Biochemist: A leucine on a loop of the target, an N-acetyltransferase from Halopseudomonas, stands out in a site rich in arginine and lysine. The binder is a 63-residue minibinder.

The target reads: MSPPRSVTSSCLLLSPAMHPLANAFYRRHGSLMKARDVHQVWAVGAPDIQACACIQPLTDGYGHWLTSLFVDPSVRNQGLAGRLLSQMRPAVSGSIWLFCRPELADLYHHHGYQITGNLPESLASKLQRYRREKDLIALVNLG

The starting binder reads: QKKAARKLIYKYIRNFLDGDDDDEDADADAERALAIYRNVFYDEIIPDEAMDRFLEKYERRRQ

The two are predicted to dock like this:
């Protein structure tokens, strides 16, 4: 009897030495996403990563920015994004900001995120620039 | 497929970033990069550093 893959996979913070595993995951799915040294990188199922997300402190010290959340298409809709969000929330203090497509707002709302029009200046300028090419909204989890 | 598109979009981005401000070929490459970004990578909204530099430079050109 085969165990379900997503149920038995661990969700953990990768050491910086393991960032190449995350980047291999993004690359094998053709993603433009990249884990960088500034990121805490969270993954489900390492070393055979099934889902990954990155979070970094904001340069002005007002919280954190969550980026590069990606779930392997073959295991989507099994709660892996939610597991990452639940693990990252208590791991950092302060607000967590993210940008997403409007249709994903309900997913993040279930995890304590809410739409916001008030952003740190660094994120507001990025949002304005990215919105020229993509339909996106900003969300915040105040903690 | 996304892998081939990823390689191609970074080629066009590099051509644009390396080109002069009045380089019509670089401008055409920027438009090709944007088309790929919108249509193949529609679900990837946070650019990496190279893409962000590209978007910033292109935004200044359109101002």
């Amino acid at each position: 009897m085969s165990p379900p893959r997503s149920v038995t996979s661990s969700c953990l913070l990768l050491s910086p030495a393991m960032h190449p595993l995350a980047n291999a995951f993004y690359r094998r799915h053709g993603s433009l996403m990249k884990a960088r040294d500034v990121h805490q990188v969270w993954a489900v199922g390492a070393p055979d990563i099934q889902a990954c997300a990155c979070i970094q402190p904001l340069t002005d010290g007002y919280g954190h920015w969550l980026t590069s959340l990606f779930v392997d298409p073959s295991v989507r809709n099994q709660g892996l994004a939610g597991r990452l969000l639940s693990q990252m929330r208590p791991a950092v203090s302060g607000s967590i900001w993210l940008f997403c497509r409007p249709e994903l707002a309900d997913l993040y709302h279930h995890h304590g995120y809410q739409i916001t029009g008030n952003l740190p200046e660094s994120l507001a300028s990025k949002l304005q620039r990215y919105r020229r090419e993509k339909d996106l909204i900003a969300l915040v989890n105040l903690g | 497929q996304k892998k081939a598109a990823r390689k191609l979009i970074y080629k066009y981005i590099r051509n644009f970033l390396d080109g002069d401000d009045d380089d019509e070929d670089a401008d055409a490459d920027a438009e090709r990069a944007l088309a790929i970004y919108r249509n193949v990578f529609y679900d990837e909204i946070i650019p990496d550093e190279a893409m962000d530099r590209f978007l910033e430079k292109y935004e200044r050109r359109r101002q």

Structural biologist: That leucine is target L32. All structures and binding effects here are computed estimates, not measurements.

Biochemist: Is the binder mutant R6Y worth synthesizing for tighter binding?

Structural biologist: Probably not; predicted binding is unchanged. In helix 1, R6 hydrogen-bonds to the target's S31 backbone but sits near its positive R27. Tyrosine gives up both bond and repulsion, perhaps an even trade, and still touches target L32.

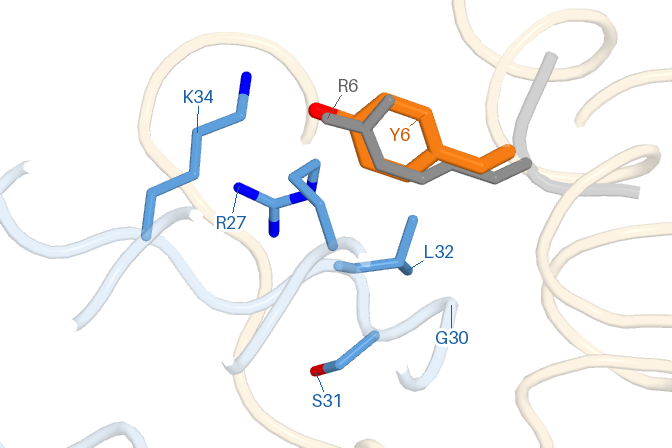
R6Y near target R27, S31 and L32, with the old side chain gray, the new orange and target residues blue. Each close-up shows one of several predicted models, with close polar atoms joined by dashes; some don't hold up in repeat predictions, and the text doesn't count them.

Biochemist: Is K3D predicted to bind more strongly?

Structural biologist: No, it appears to bind more weakly. K3, in helix 1, rests against target R28. Aspartate, perhaps too short, only grazes target R27 and G30, and binder R6 loses its hydrogen bond.

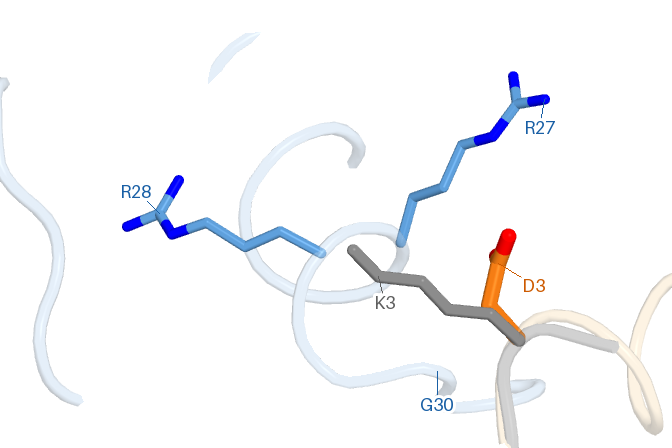
K3D near target R27, R28 and G30.

Biochemist: What's the likely effect of I46V with P47Q?

Structural biologist: Likely a gain in binding, making this the running best. In the binder's loop, I46 lies against target W65, T67, F99 and Y130, and P47 against Y130. Now valine meets target L32, while glutamine covers W65, T67 and Y130. The loop may sit better this way, though neither substitution can be credited alone.

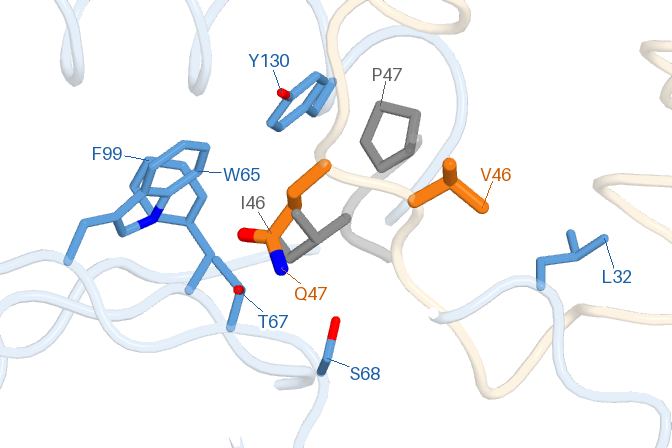
I46V and P47Q among target L32, W65, T67, F99 and Y130.

Biochemist: True or false: relative to the running best, R6E with E59T would favor binding.

Structural biologist: False; the prediction strongly disfavors it. E6 gains a salt bridge to target R27 but lacks arginine's bond to S31. In helix 3, T59 loses the salt bridge to target R132. Binder Y37 also loses its backbone bond to target K134, so the losses may outweigh the new charge pair.

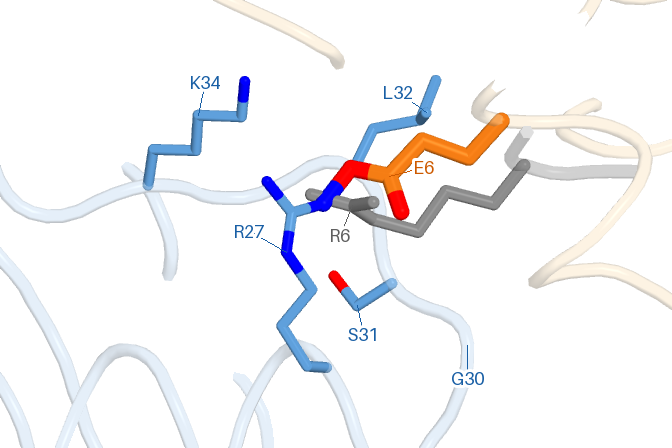
R6E near target R27, S31 and L32.

Biochemist: How would you describe the impact of L34H?

Structural biologist: Strongly negative, most likely. Binder L34, in helix 2, leans on target E133. Histidine hydrogen-bonds to it instead, and Y37's bond to the target disappears. Nonpolar packing seems more valuable here.

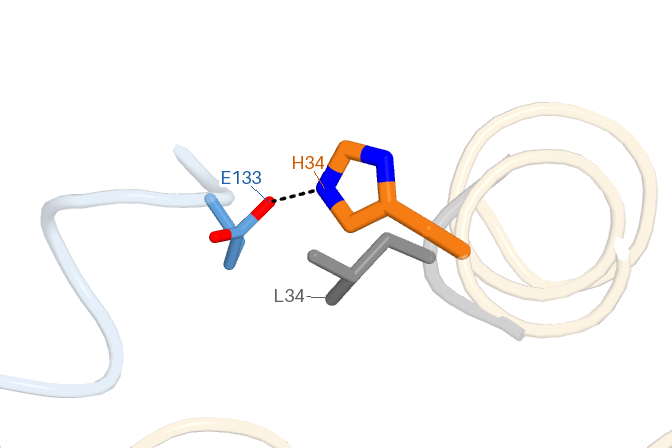
L34H beside target E133.

Biochemist: Tell me if F41L with E44T compromises binding.

Structural biologist: Yes, severely in the prediction, which cannot place the binder reliably. Both loop residues normally bond through the backbone to target K134. F41 also contacts target L32, and E44 hydrogen-bonds to S31 and the L32 backbone. Either substitution could be responsible.

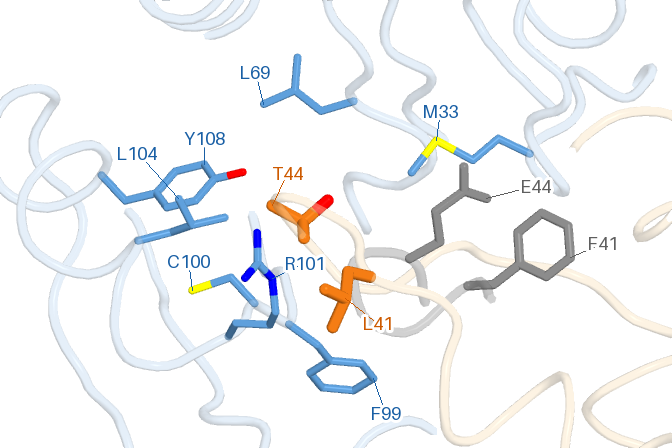
F41L and E44T overlaid on the earlier pose, near target M33, F99, C100 and R101.

Biochemist: Is I9L with E44R worth making?

Structural biologist: No, it probably binds far worse, again without a trustworthy pose. I9, in helix 1, touches target L32. Arginine at 44 plausibly disrupts glutamate's hydrogen bonds and adds positive charge to a positive site, but its effect isn't isolated.

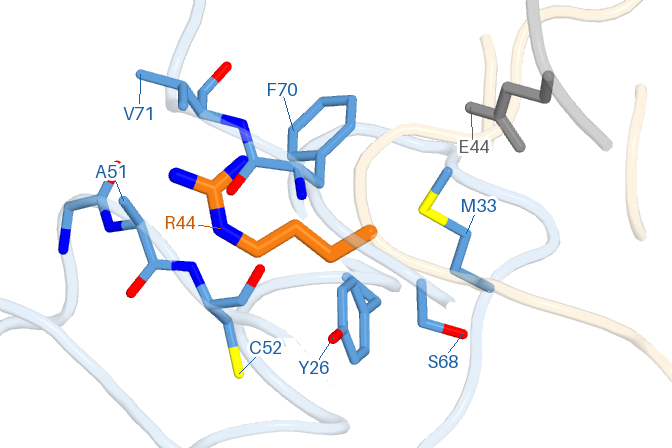
E44R overlaid on the earlier pose, near target Y26, M33, S68 and F70.

Biochemist: Is Y42P predicted to bind more strongly?

Structural biologist: Yes, it appears to, and it joins the running best. Y42 only brushes target R101 and K134, and proline only K134, so direct contacts explain little. Proline may stiffen the loop in a useful shape; binder D43 now meets target R101, and binder Y10 meets target K34.

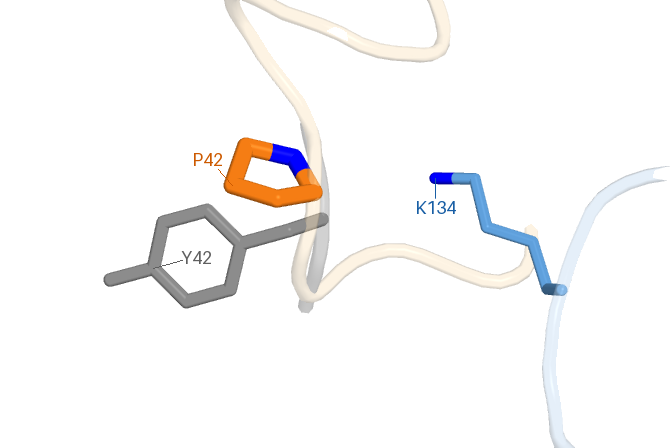
Y42P beside target K134.

Biochemist: What's the likely effect of E59G?

Structural biologist: Likely a loss in binding. Glycine gives up the packing and salt bridge with target R132, and may also loosen helix 3.

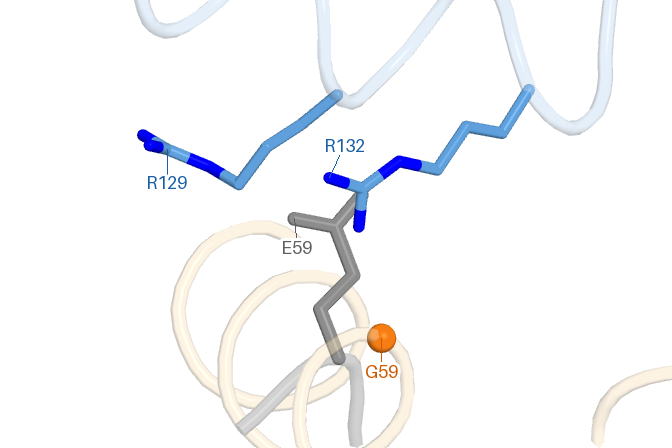
E59G near target R129 and R132.

Biochemist: True or false: F41M would favor binding.

Structural biologist: False; a large loss is predicted, with no dependable pose. Methionine is hydrophobic too, so the rigid ring of F41 may be what holds the loop against target L32 and K134.

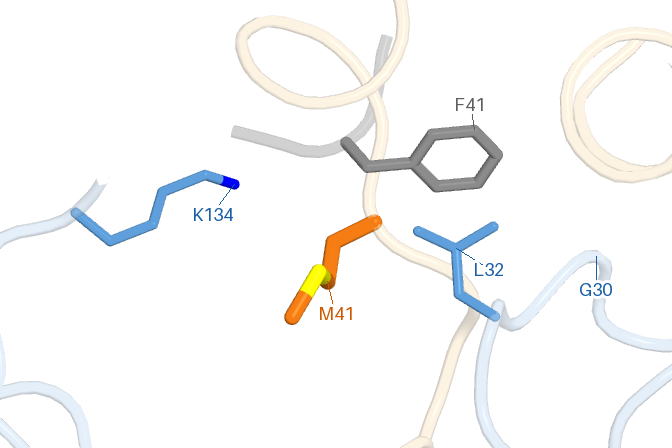
F41M overlaid on the earlier pose, near target G30, L32 and K134.

Biochemist: How would you describe the impact of Q47I?

Structural biologist: Very negative, most likely. In the running best, Q47 spans target W65, T67, F99 and Y130. Isoleucine keeps only the first two, perhaps because it is shorter and branched.

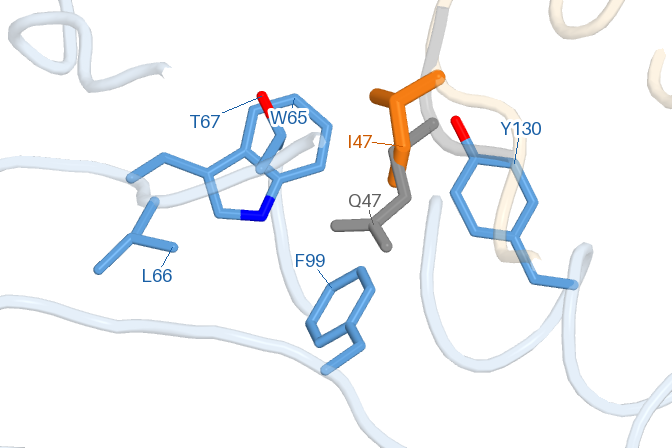
Q47I among target W65, T67, F99 and Y130.

Biochemist: Tell me if E49Q with L55K compromises binding.

Structural biologist: Yes, badly, as modelled. Both sit in helix 3. Q49 loses glutamate's salt bridge to target R36. L55 nestles against target R129 and Y130, which lysine scarcely reaches, possibly repelled by the arginine. Their effects can't be separated.

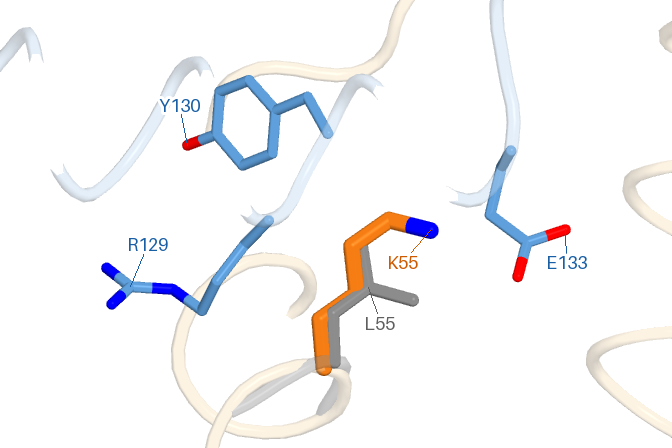
L55K near target R129, Y130 and E133.

Biochemist: Is L34A worth synthesizing?

Structural biologist: No, it probably binds much worse. Alanine loses leucine's contact with target E133, and several binder contacts with target K34 vanish. Together with histidine, this suggests the position needs nonpolar bulk.

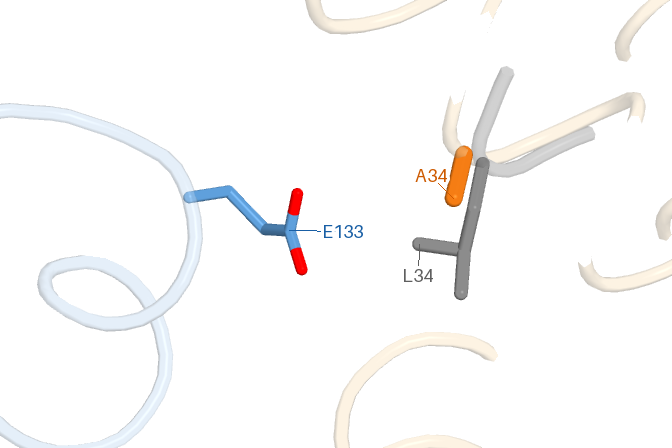
L34A beside target E133.

Biochemist: Is E49W with E56D predicted to bind more strongly?

Structural biologist: No, it appears comparable. Tryptophan still lies against target R36 but without the salt bridge. In helix 3, D56 adds a salt bridge to target R129, which E56 merely touches. The changes may cancel.

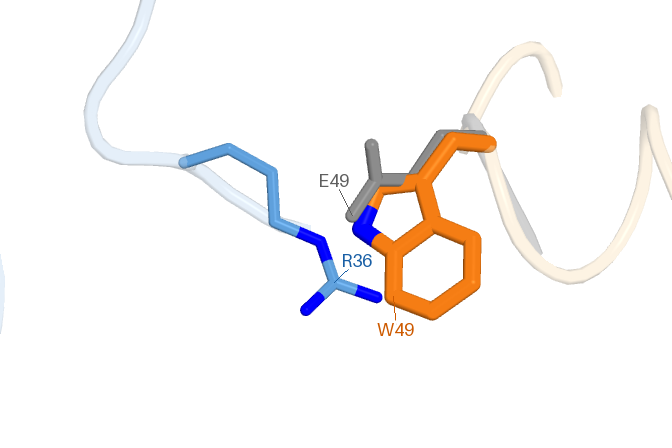
E49W beside target R36.

Biochemist: What's the likely effect of Q47R?

Structural biologist: Likely a large loss in binding. Like isoleucine, arginine keeps target W65 and T67 but loses F99 and Y130. Length alone seems insufficient; glutamine's size and neutral amide may both matter.

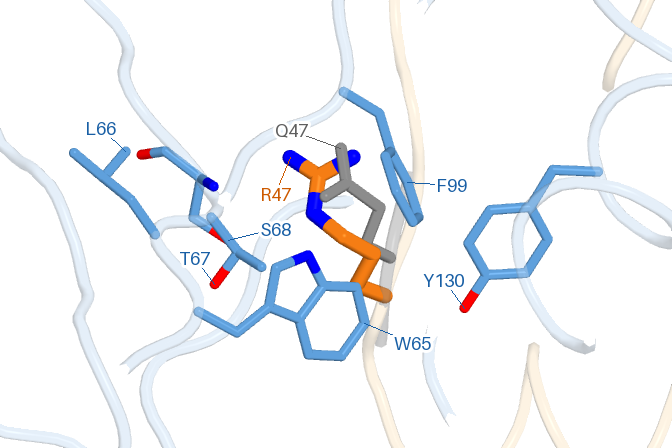
Q47R among target W65, T67, F99 and Y130.

Biochemist: True or false: E56Q would favor binding.

Structural biologist: False; predicted binding is unaffected. Glutamine rests against target R129 just as glutamate does, so the charge seems dispensable.

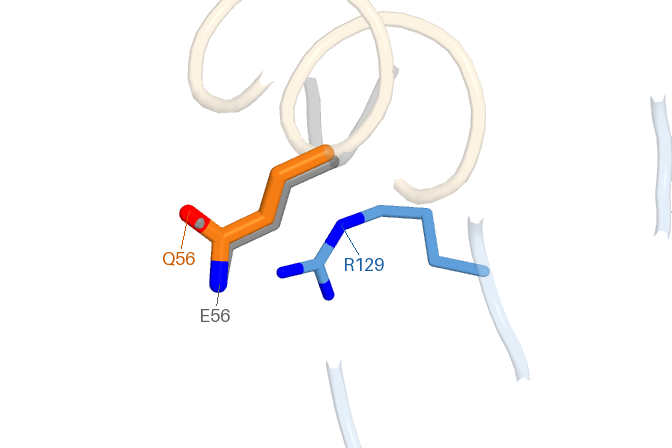
E56Q beside target R129.

Biochemist: How would you describe the impact of R6H with L55M?

Structural biologist: Sharply negative, most likely. Histidine loses the bond to target S31, and methionine leaves target R129 and Y130 for E133. Binder Y10 also lets go of target L32. Tyrosine at 6 loses the same S31 bond harmlessly, so that alone probably isn't the cause.

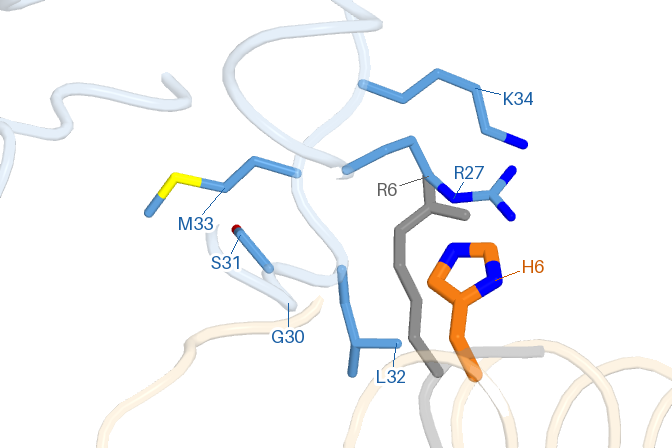
R6H near target R27, S31, L32 and K34.

Biochemist: Tell me if R38K with E59Q compromises binding.

Structural biologist: No, predicted binding is intact. In helix 2, lysine preserves arginine's salt bridge to target E133. Q59 loses its bridge to target R132 but keeps the contact, and hydrogen-bonds to target E133 and the R129 backbone, which may compensate.

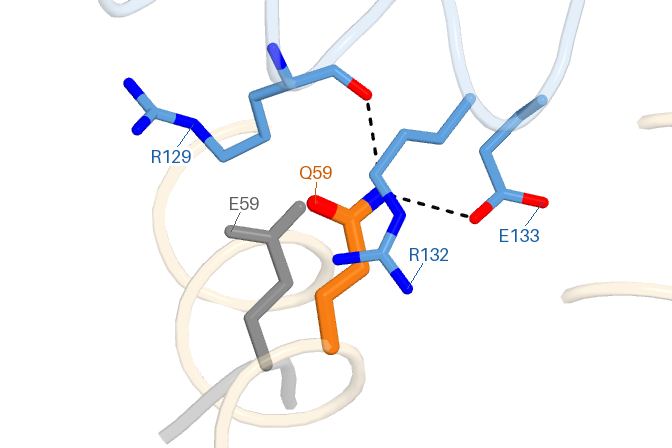
E59Q near target R129, R132 and E133.

Biochemist: Which design is best overall?

Structural biologist: The one carrying Y42P, I46V and P47Q, predicted to bind far better than the start, with a confidently modelled interface.

Its sequence is: QKKAARKLIYKYIRNFLDGDDDDEDADADAERALAIYRNVFPDEIVQDEAMDRFLEKYERRRQ

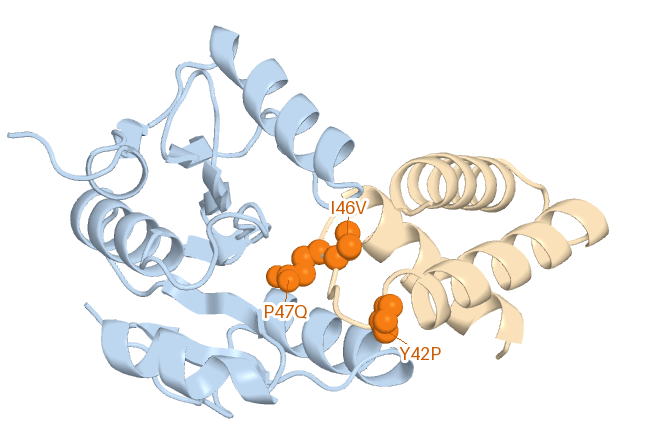
The final complex, with the target pale blue, the binder pale orange and the substituted side chains as orange spheres.

Biochemist: What does this target want from a binder?

Structural biologist: The predictions favor a well-shaped central loop: aromatic F41 and small, nonpolar V46 against target L32, rigid P42, E44 hydrogen-bonding to the target's S31 and L32, and neutral Q47 spanning its W65, T67, F99 and Y130.

On the binder's helices, they favor leucine at 34 against target E133, lysine over aspartate at 3, and a long polar side chain at 59 reaching target R132. Leucine at 55 looks worth keeping, though it, like E44, changes only in paired substitutions. Binder positions 6, 38, 49 and 56 tolerate some alternatives.

They disfavor methionine at 41, isoleucine or arginine at 47, histidine or alanine at 34, and glycine at 59. Although the site is positive, adding acidic residues brings no predicted gain in these mutants; fit appears to matter more.